# Antibody mutations at the surface of an archaeal UPF0147 family protein

The target was a UPF0147 family protein from Archaea.

Target sequence: MRMEVEEVIDALNELGEDSSVPKNVKRKISEMINNLKSDKDLSLKVNKSLSDLDDISNDVNIPTFVRTQIWGVASMLEKLE

Starting antibody Fv, numbered sequentially along each chain: VH: EVKLHQSGAELVNPGASVKISCKAPGYSIAKYWMEWVKQRPGHGLEWIGEIYPEKDYTNYNEKFKDKATFTADTSSNTAYMQLSSLTSDDSAVYYCAKAPKMYWGQGTTVTVSS VL: DIELTQSPSSMYASLGERVTITCKASQDIGKGLNWFQQKPGKSPKTLIYHMSILEDGVPSRFSGSGSGQDYSLIISSLEFEDMGIYYCLQLYELPFTFGGGTKLELK

Predicted starting complex, target first:
């Protein structure tokens, strides 16, 4: 099945609503959602989002489940292209 | 393609140490968590812990905290697990696996002589 | 620690049959669940990660789903090559933990 941008946005929204996700991570998630909803070229949006997710996953202070969700979103983004 | 190649089988004496290598010729290990797993018949699979090579971050299962030590050498693209003070309970097949999709190495059999 | 309870522990199935293997988590683990297959004397092979994402090269007859704390691996039409032991693995919370396995044998 082909992955759609809306599926990625849904996953990001679900993660951003979780009360145990740090505030700075929630803000970054919101920025990624706005970027993905923009009318820029798909590859540009995907590359920016993957870079942002990599930055979040390198933060040693995030809960393990956030890292797991970030891994999932990154994998979805890779399947868009 | 992700391929993990582990070092060969080990037959060792009780009380000795062994160092298992996990080489990743198909990707750079630097920015990916590498998981280590123990498998014994009748005991299933047990997560030993993980390492993030670029930052040298490690997490150990409490059961293995005094047994296993993880290192990595990004210049040779190889992760290592050292097992110390070996007993017969340490006889098992040991795997490395690339998180998060869990691309598994071929396994390394360690046999501790009685 | 999060306990994963797989069922059944073993089963027989015929070629072409729909097979469902379940994994129940002791707490909510979201989508932090993988499925993998292991054949005798071989290393594990990941089938599904992040609950429902199919690994590259894995046949489309495999799928994964979840509701609440119950997770399922589904083989829509069993093939001879699908024999082996199936495990779930949670990557939600440390320590990562495995299900006990489900042995799938040809009837």
């Amino acid at each position: 099945m082909r992955m759609e941008v809306e599926e990625v946005i849904d996953a990001l929204n679900e993660l951003g609503e979780d009360s145990s996700v740090p505030k700075n991570v929630k803000r970054k998630i919101s920025e990624m959602i706005n970027n993905l909803k923009s009318d820029k070229d798909l590859s540009l949006k995907v590359n920016k989002s993957l870079s942002d997710l990599d930055d979040i996953s390198n933060d040693v202070n995030i809960p393990t489940f956030v890292r797991t969700q970030i891994w999932g979103v990154a994998s979805m983004l890779e399947k868009l292209e | 393609e992700v391929k993990l190649h582990q070092s060969g089988a080990e037959l060792v004496n009780p009380g000795a140490s062994v160092k298992i290598s996990c080489k990743a010729p198909g990707y750079s290990i630097a920015k990916y968590w590498m998981e280590w797993v123990k498998q014994r018949p009748g005991h299933g699979l047990e997560w030993i812990g993980e390492i993030y090579p670029e930052k040298d971050y490690t997490n150990y299962n409490e059961k293995f905290k005094d047994k296993a030590t993880f290192t990595a050498d990004t210049s040779s693209n190889t992760a290592y697990m050292q097992l110390s003070s070996l007993t017969s309970d340490d006889s098992a097949v040991y795997y490395c696996a690339k998180a998060p999709k869990m691309y598994w190495g071929q396994g390394t059999t360690v046999t501790v002589s009685s | 620690d999060i306990e994963l309870t797989q069922s059944p522990s073993s089963m027989y199935a015929s070629l072409g049959e729909r097979v469902t293997i379940t994994c129940k988590a002791s707490q909510d683990i979201g989508k932090g669940l993988n499925w993998f297959q292991q054949k005798p004397g071989k290393s594990p092979k990941t089938l599904i990660y992040h609950m429902s994402i199919l690994e590259d090269g894995v046949p489309s007859r495999f799928s994964g789903s979840g509701s609440g704390q119950d997770y399922s691996l589904i083989i829509s039409s069993l093939e001879f090559e699908d024999m082996g032991i199936y495990y779930c693995l949670q990557l939600y919370e440390l320590p990562f933990t495995f299900g006990g396995g489900t042995k799938l044998e040809l009837k």

All structures and effects on binding described here were inferred by computation, not observed in experiments.

## The CDR3 loops

The first design combined heavy-chain P100V with light-chain F96I. The proline had rested against target W71, and the phenylalanine against target T64. The modelled interface deteriorated relative to the starting antibody, which remained the baseline. No reliable binding orientation emerged, so the loss could not be traced to particular contacts or to either mutation.

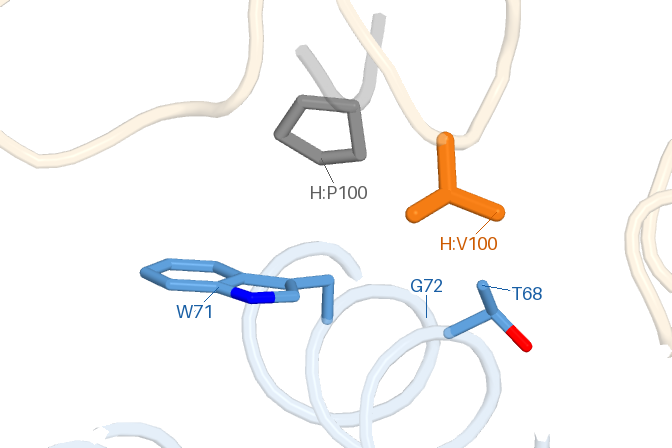
Heavy-chain P100V near target T68, W71 and G72, with the old side chain in gray, the new one in orange and target residues in blue. These views use one predicted model apiece and draw its polar contacts as dashes; the text counts only contacts that most of the models share.

The next design paired light-chain Y92L and E93Y. Y92 had lain against target F65, their backbones joined by a hydrogen bond, while E93 only grazed target T64. The pair was predicted to bind worse and was dropped. Its placement on the target was too uncertain to reveal why.

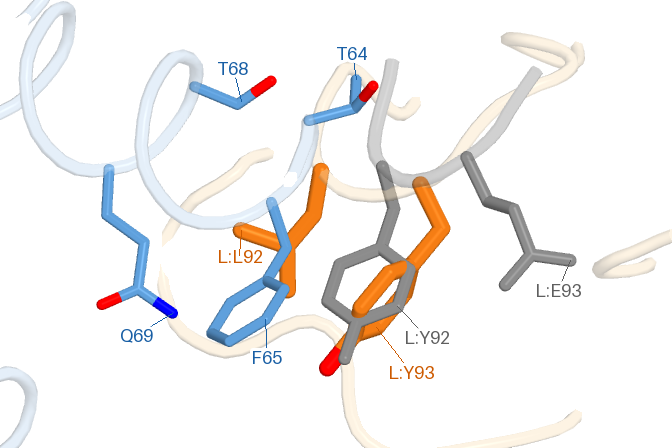
Light-chain Y92L and E93Y beside target T64, F65, T68 and Q69.

Heavy-chain P100R and light-chain Y92M then replaced the residues touching target W71 and F65, respectively. Predicted binding was essentially unchanged, and the baseline stood. The arginine kept the W71 contact, reached target A74, hydrogen-bonded to target S75 and formed a salt bridge with target E78. The methionine still covered F65, but its backbone bonded to target T68 instead. The new polar contacts may have only repaid the cost of shedding water, or the mutations may have offset each other.

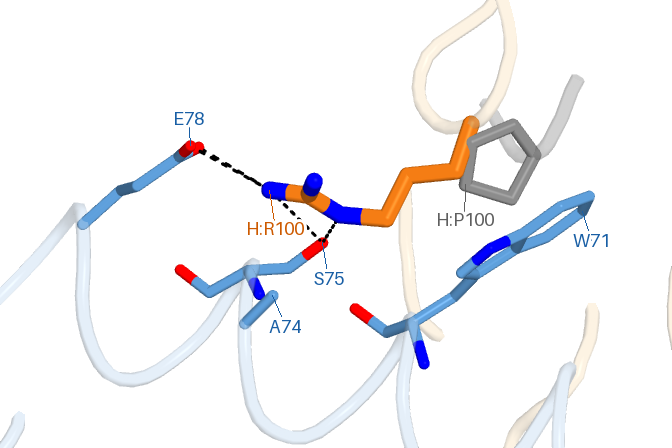
Heavy-chain P100R with target W71, A74, S75 and E78.

## The CDR2 loops and heavy-chain CDR1

Heavy-chain Y52D was tested with light-chain L54R. The tyrosine had hydrogen-bonded to target N58, whereas the leucine scarcely reached target K79. The modelled interface deteriorated, and both mutations were discarded. Without a dependable model of the complex, neither new charge could be singled out.

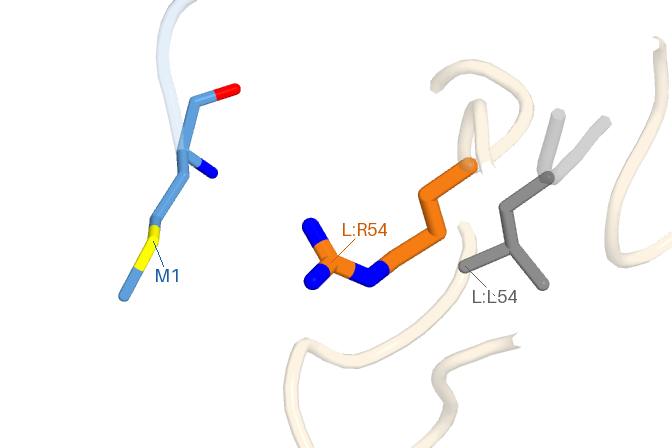
Light-chain L54R near target M1.

Heavy-chain Y52L, made alone, removed the same hydrogen bond to target N58. This design was predicted to bind better and became the baseline. Leucine packed against N58, and nearby heavy-chain W33 gained a hydrogen bond to the backbone of target S57. The smaller side chain probably let the heavy chain settle more favorably against the target.

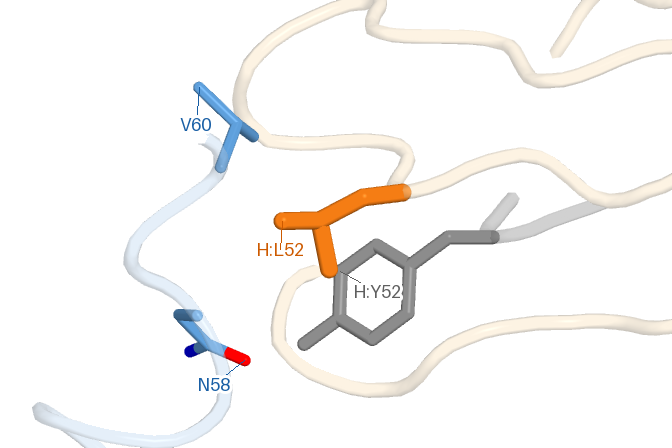
Heavy-chain Y52L with target N58 and V60.

Heavy-chain L52M exchanged that leucine, seated on target N58, for a longer, unbranched side chain. Predicted binding became far worse, so leucine stayed. The antibody could not be placed with confidence, but since both residues are hydrophobic, the result suggested that shape mattered here.

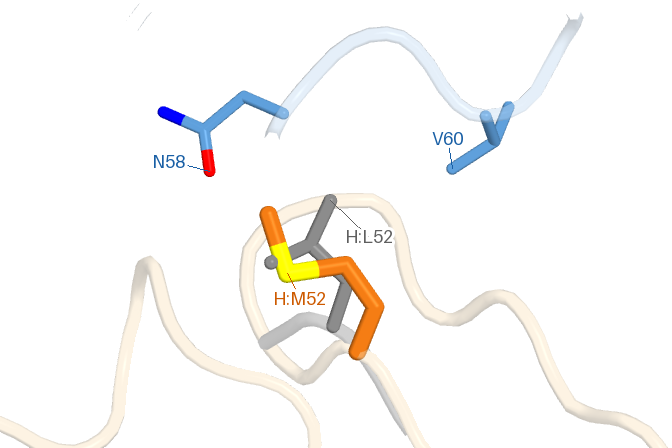
Heavy-chain L52M beside target N58 and V60.

Heavy-chain K31L altered a lysine that lightly brushed target D55 and N58. The modelled interface deteriorated, and the lysine was retained. Leucine made only a glancing contact with N58. Such sparse contacts explained little, although a positive charge may have been useful near the acidic D55.

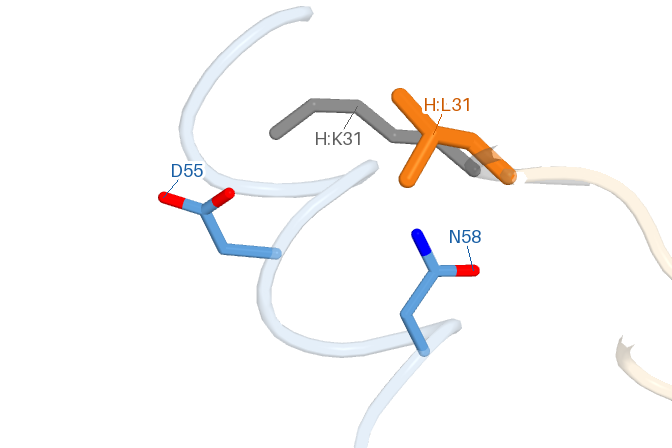
Heavy-chain K31L near target D55 and N58.

Heavy-chain W33Y changed a tryptophan that packed against target V60, R67 and W71 and hydrogen-bonded to the backbone of target S57. The modelled interface improved greatly, and the mutation joined Y52L in the baseline. Tyrosine gave up V60 but preserved the other interactions. Its smaller ring and terminal hydroxyl may have satisfied the S57 backbone with less crowding, though the contacts alone did not account for so large a gain.

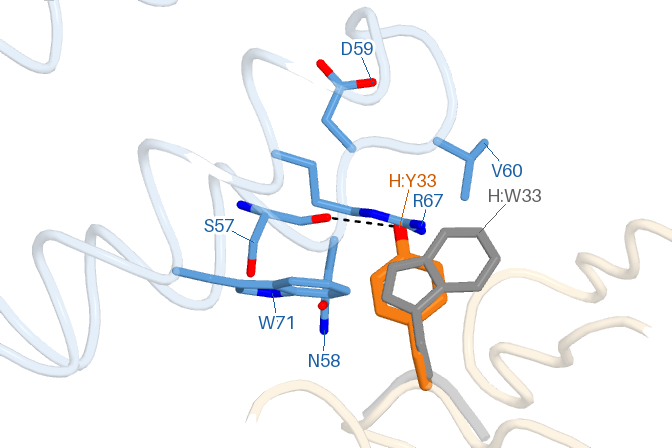
Heavy-chain W33Y among target S57, N58, D59, V60, R67 and W71.

## The light-chain loops

Light-chain L91Q and Y92H were introduced together. The backbone of L91 had hydrogen-bonded to target T68, and Y92 had held target F65 through both packing and a backbone hydrogen bond. The design was predicted to bind better, and both mutations were carried forward. Those interactions all persisted, as backbone bonds often can when side chains change, while light-chain F96 shifted from target T64 to W71. The loop may have sat better as a whole, but neither mutation could be credited separately.

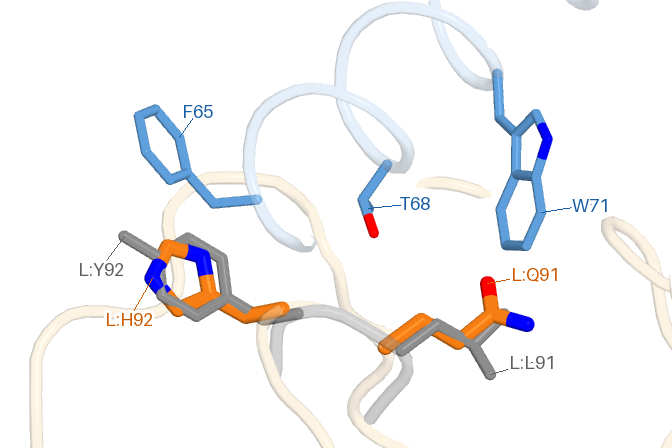
Light-chain L91Q and Y92H with target F65, T68 and W71.

Light-chain G32T added a side chain where glycine had hardly met target T68, and light-chain H92Y restored tyrosine against target F65. The modelled interface held about level, and neither was adopted. Threonine packed against T68, as did light-chain Q91, and tyrosine kept the F65 interactions. Light-chain H50 and the backbone of light-chain G30 also gained hydrogen bonds to target Q69. Added contacts again brought no net predicted benefit.

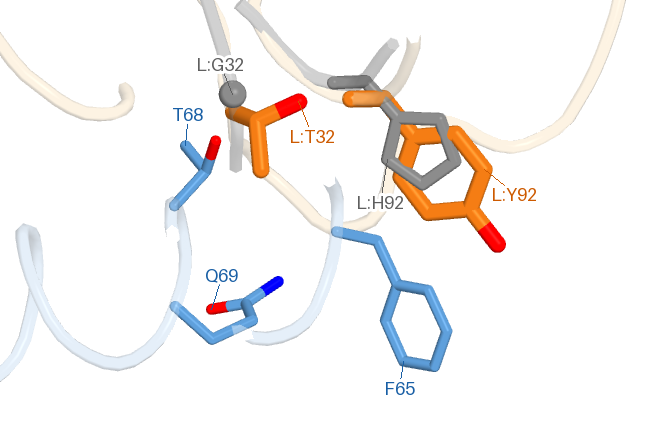
Light-chain G32T and H92Y with target F65, T68 and Q69.

Light-chain I53F enlarged a residue lying against target S75 and K79. Predicted binding stayed much the same, so the baseline kept isoleucine. The ring additionally reached target M3 and M76, but light-chain D56 lost its salt bridge to K79, and light-chain Y49 and H50 lost their packing on target W71 and T68, respectively. The extra hydrophobic contact apparently came at the neighbors' expense.

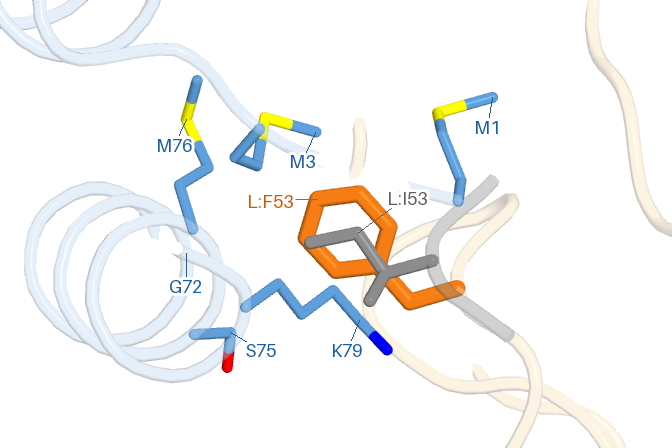
Light-chain I53F with target M1, M3, G72, S75, M76 and K79.

## The loops facing target N58, V60 and K79

Heavy-chain Y57V replaced an aromatic ring resting on target V60. The design was predicted to bind worse and was set aside. Valine still touched V60, but heavy-chain Y33 lost its hold on target S57 and N58, hydrogen-bonding to target R67 instead. Light-chain Q91 gained contact with target W71. The larger Y57 had probably helped position Y33.

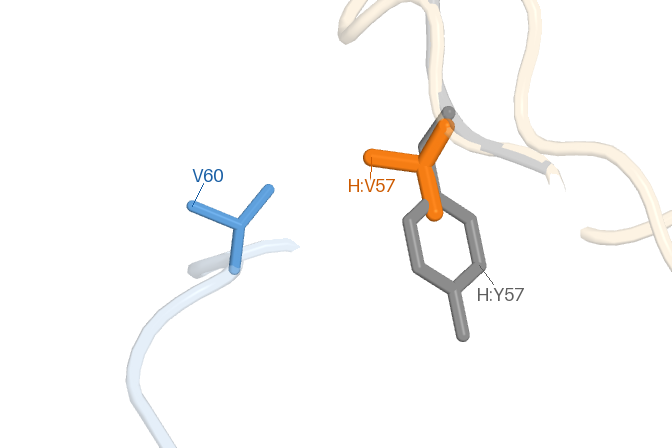
Heavy-chain Y57V beside target V60.

Heavy-chain L52V shortened the side chain packed against target N58. The modelled interface deteriorated sharply, and leucine was kept. Valine touched target V60 instead, heavy-chain Y33 and E54 also lost their N58 contacts, and light-chain F96 left target W71. A salt bridge from heavy-chain K31 to target D54 and a hydrogen bond from Y33 to target R67 did not compensate. Together with the methionine result, this suggested that the site needed leucine's particular reach and branching.

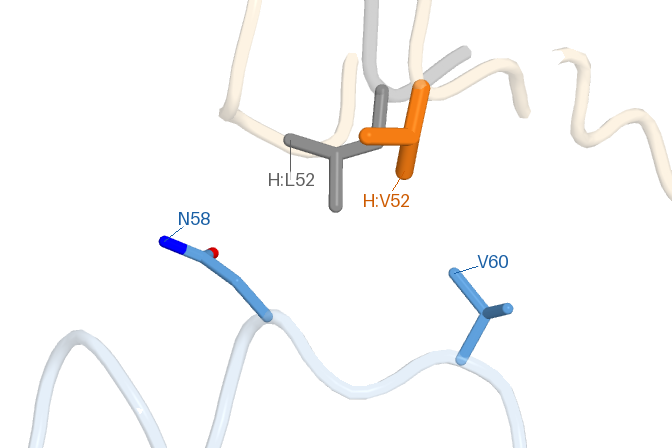
Heavy-chain L52V with target N58 and V60.

Heavy-chain Y33E put a carboxylate in place of the tyrosine that bonded to the target S57 backbone and by then packed against target N58, R67 and W71. This design was predicted to bind far worse and was not retained. It yielded no trustworthy complex. Although R67 offered an opposite charge, it was already paired with heavy-chain E50, and glutamate presumably could replace neither the ring's packing nor the hydroxyl as a hydrogen-bond donor.

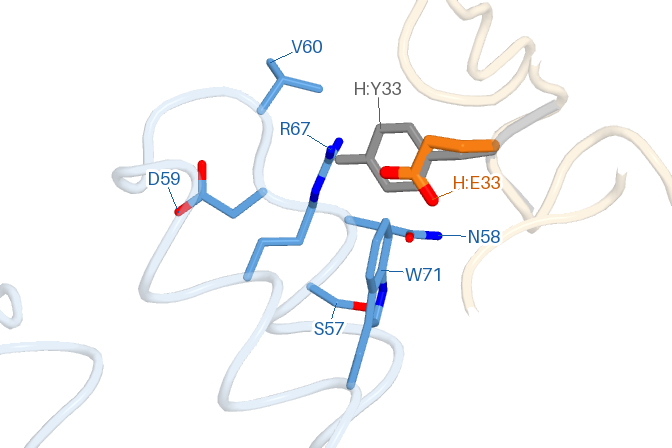
Heavy-chain Y33E, laid onto the baseline's pose, among target S57, N58, D59, V60, R67 and W71.

Heavy-chain Y57G removed the side chain that covered target V60. The modelled interface deteriorated, leaving the baseline in place. Glycine made little contact with V60, and heavy-chain Y33 again lost its interactions with target S57 and N58. Seeing this with both valine and glycine strengthened the inference that Y57 supported Y33.

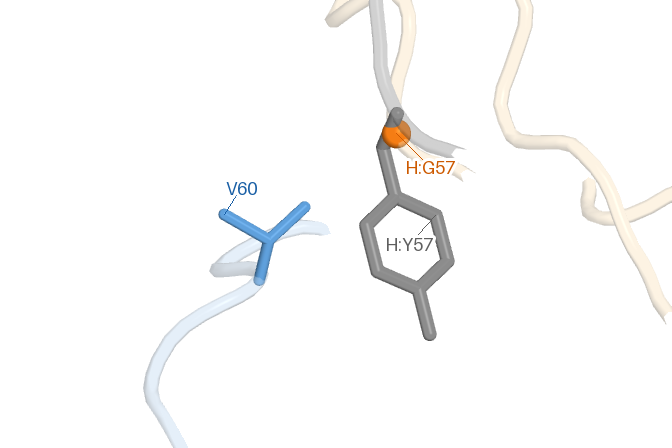
Heavy-chain Y57G near target V60.

Light-chain L54F changed a residue whose backbone now hydrogen-bonded to target K79. Predicted binding showed no clear change, and the mutation was not taken up. Phenylalanine kept the same bond and added no contact, probably because this position engaged the target through its backbone.

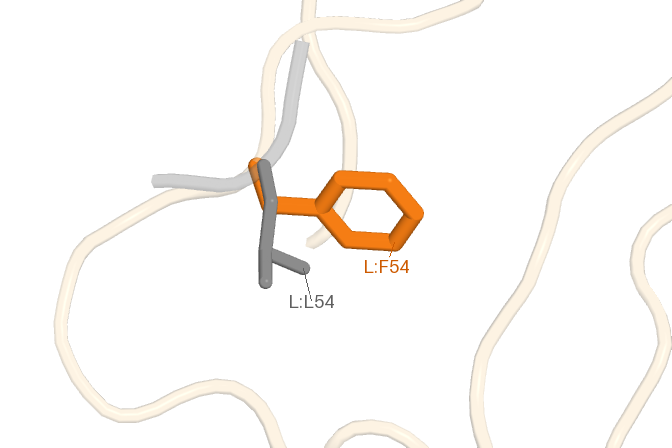
Light-chain L54F, with no target residue close enough to be drawn.

## The whole interface

The best design carried heavy-chain W33Y and Y52L and light-chain L91Q and Y92H. Its interface was modelled with confidence, and it was predicted to bind far better than the starting antibody.

Its sequence was: VH: EVKLHQSGAELVNPGASVKISCKAPGYSIAKYYMEWVKQRPGHGLEWIGEILPEKDYTNYNEKFKDKATFTADTSSNTAYMQLSSLTSDDSAVYYCAKAPKMYWGQGTTVTVSS VL: DIELTQSPSSMYASLGERVTITCKASQDIGKGLNWFQQKPGKSPKTLIYHMSILEDGVPSRFSGSGSGQDYSLIISSLEFEDMGIYYCLQQHELPFTFGGGTKLELK

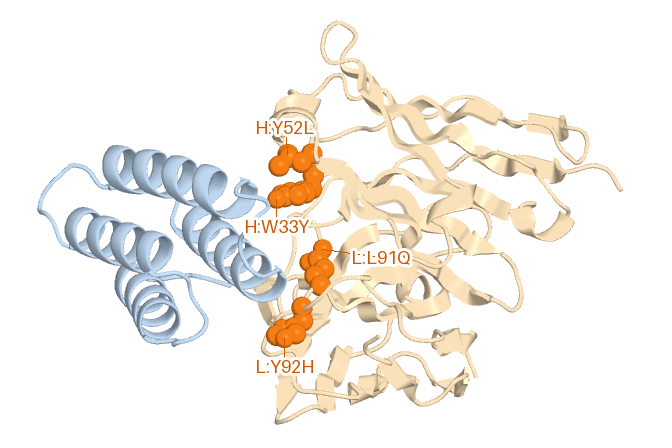
The whole final complex, with the target in pale blue, the antibody in pale orange and side chains that differ from the start as orange spheres.

## What this target wants from a binder

The predictions favored a close fit around target S57, N58, V60, R67 and W71. In the heavy chain, this meant tyrosine at position 33 to pack and donate a hydrogen bond, leucine at 52 against N58, and a large ring at 57 over V60. Heavy-chain lysine at 31 was preferred to leucine.

In the light chain, glutamine at 91 and histidine at 92 were favored as a pair, with backbone bonds to target T68 and F65. Heavy-chain A99 and P100 and light-chain Y49 and F96 surrounded target W71. The model also included salt bridges from heavy-chain E50 to target R67, heavy-chain K101 to target E78 and light-chain D56 to target K79, although these binder residues were never mutated.

The predictions argued against glutamate at heavy-chain 33, methionine or valine at heavy-chain 52, and small residues at heavy-chain 57. Phenylalanine at light-chain 53 or 54 was tolerated without benefit. Overall, they favored side chains that fitted alongside their neighbors over those that simply added contacts.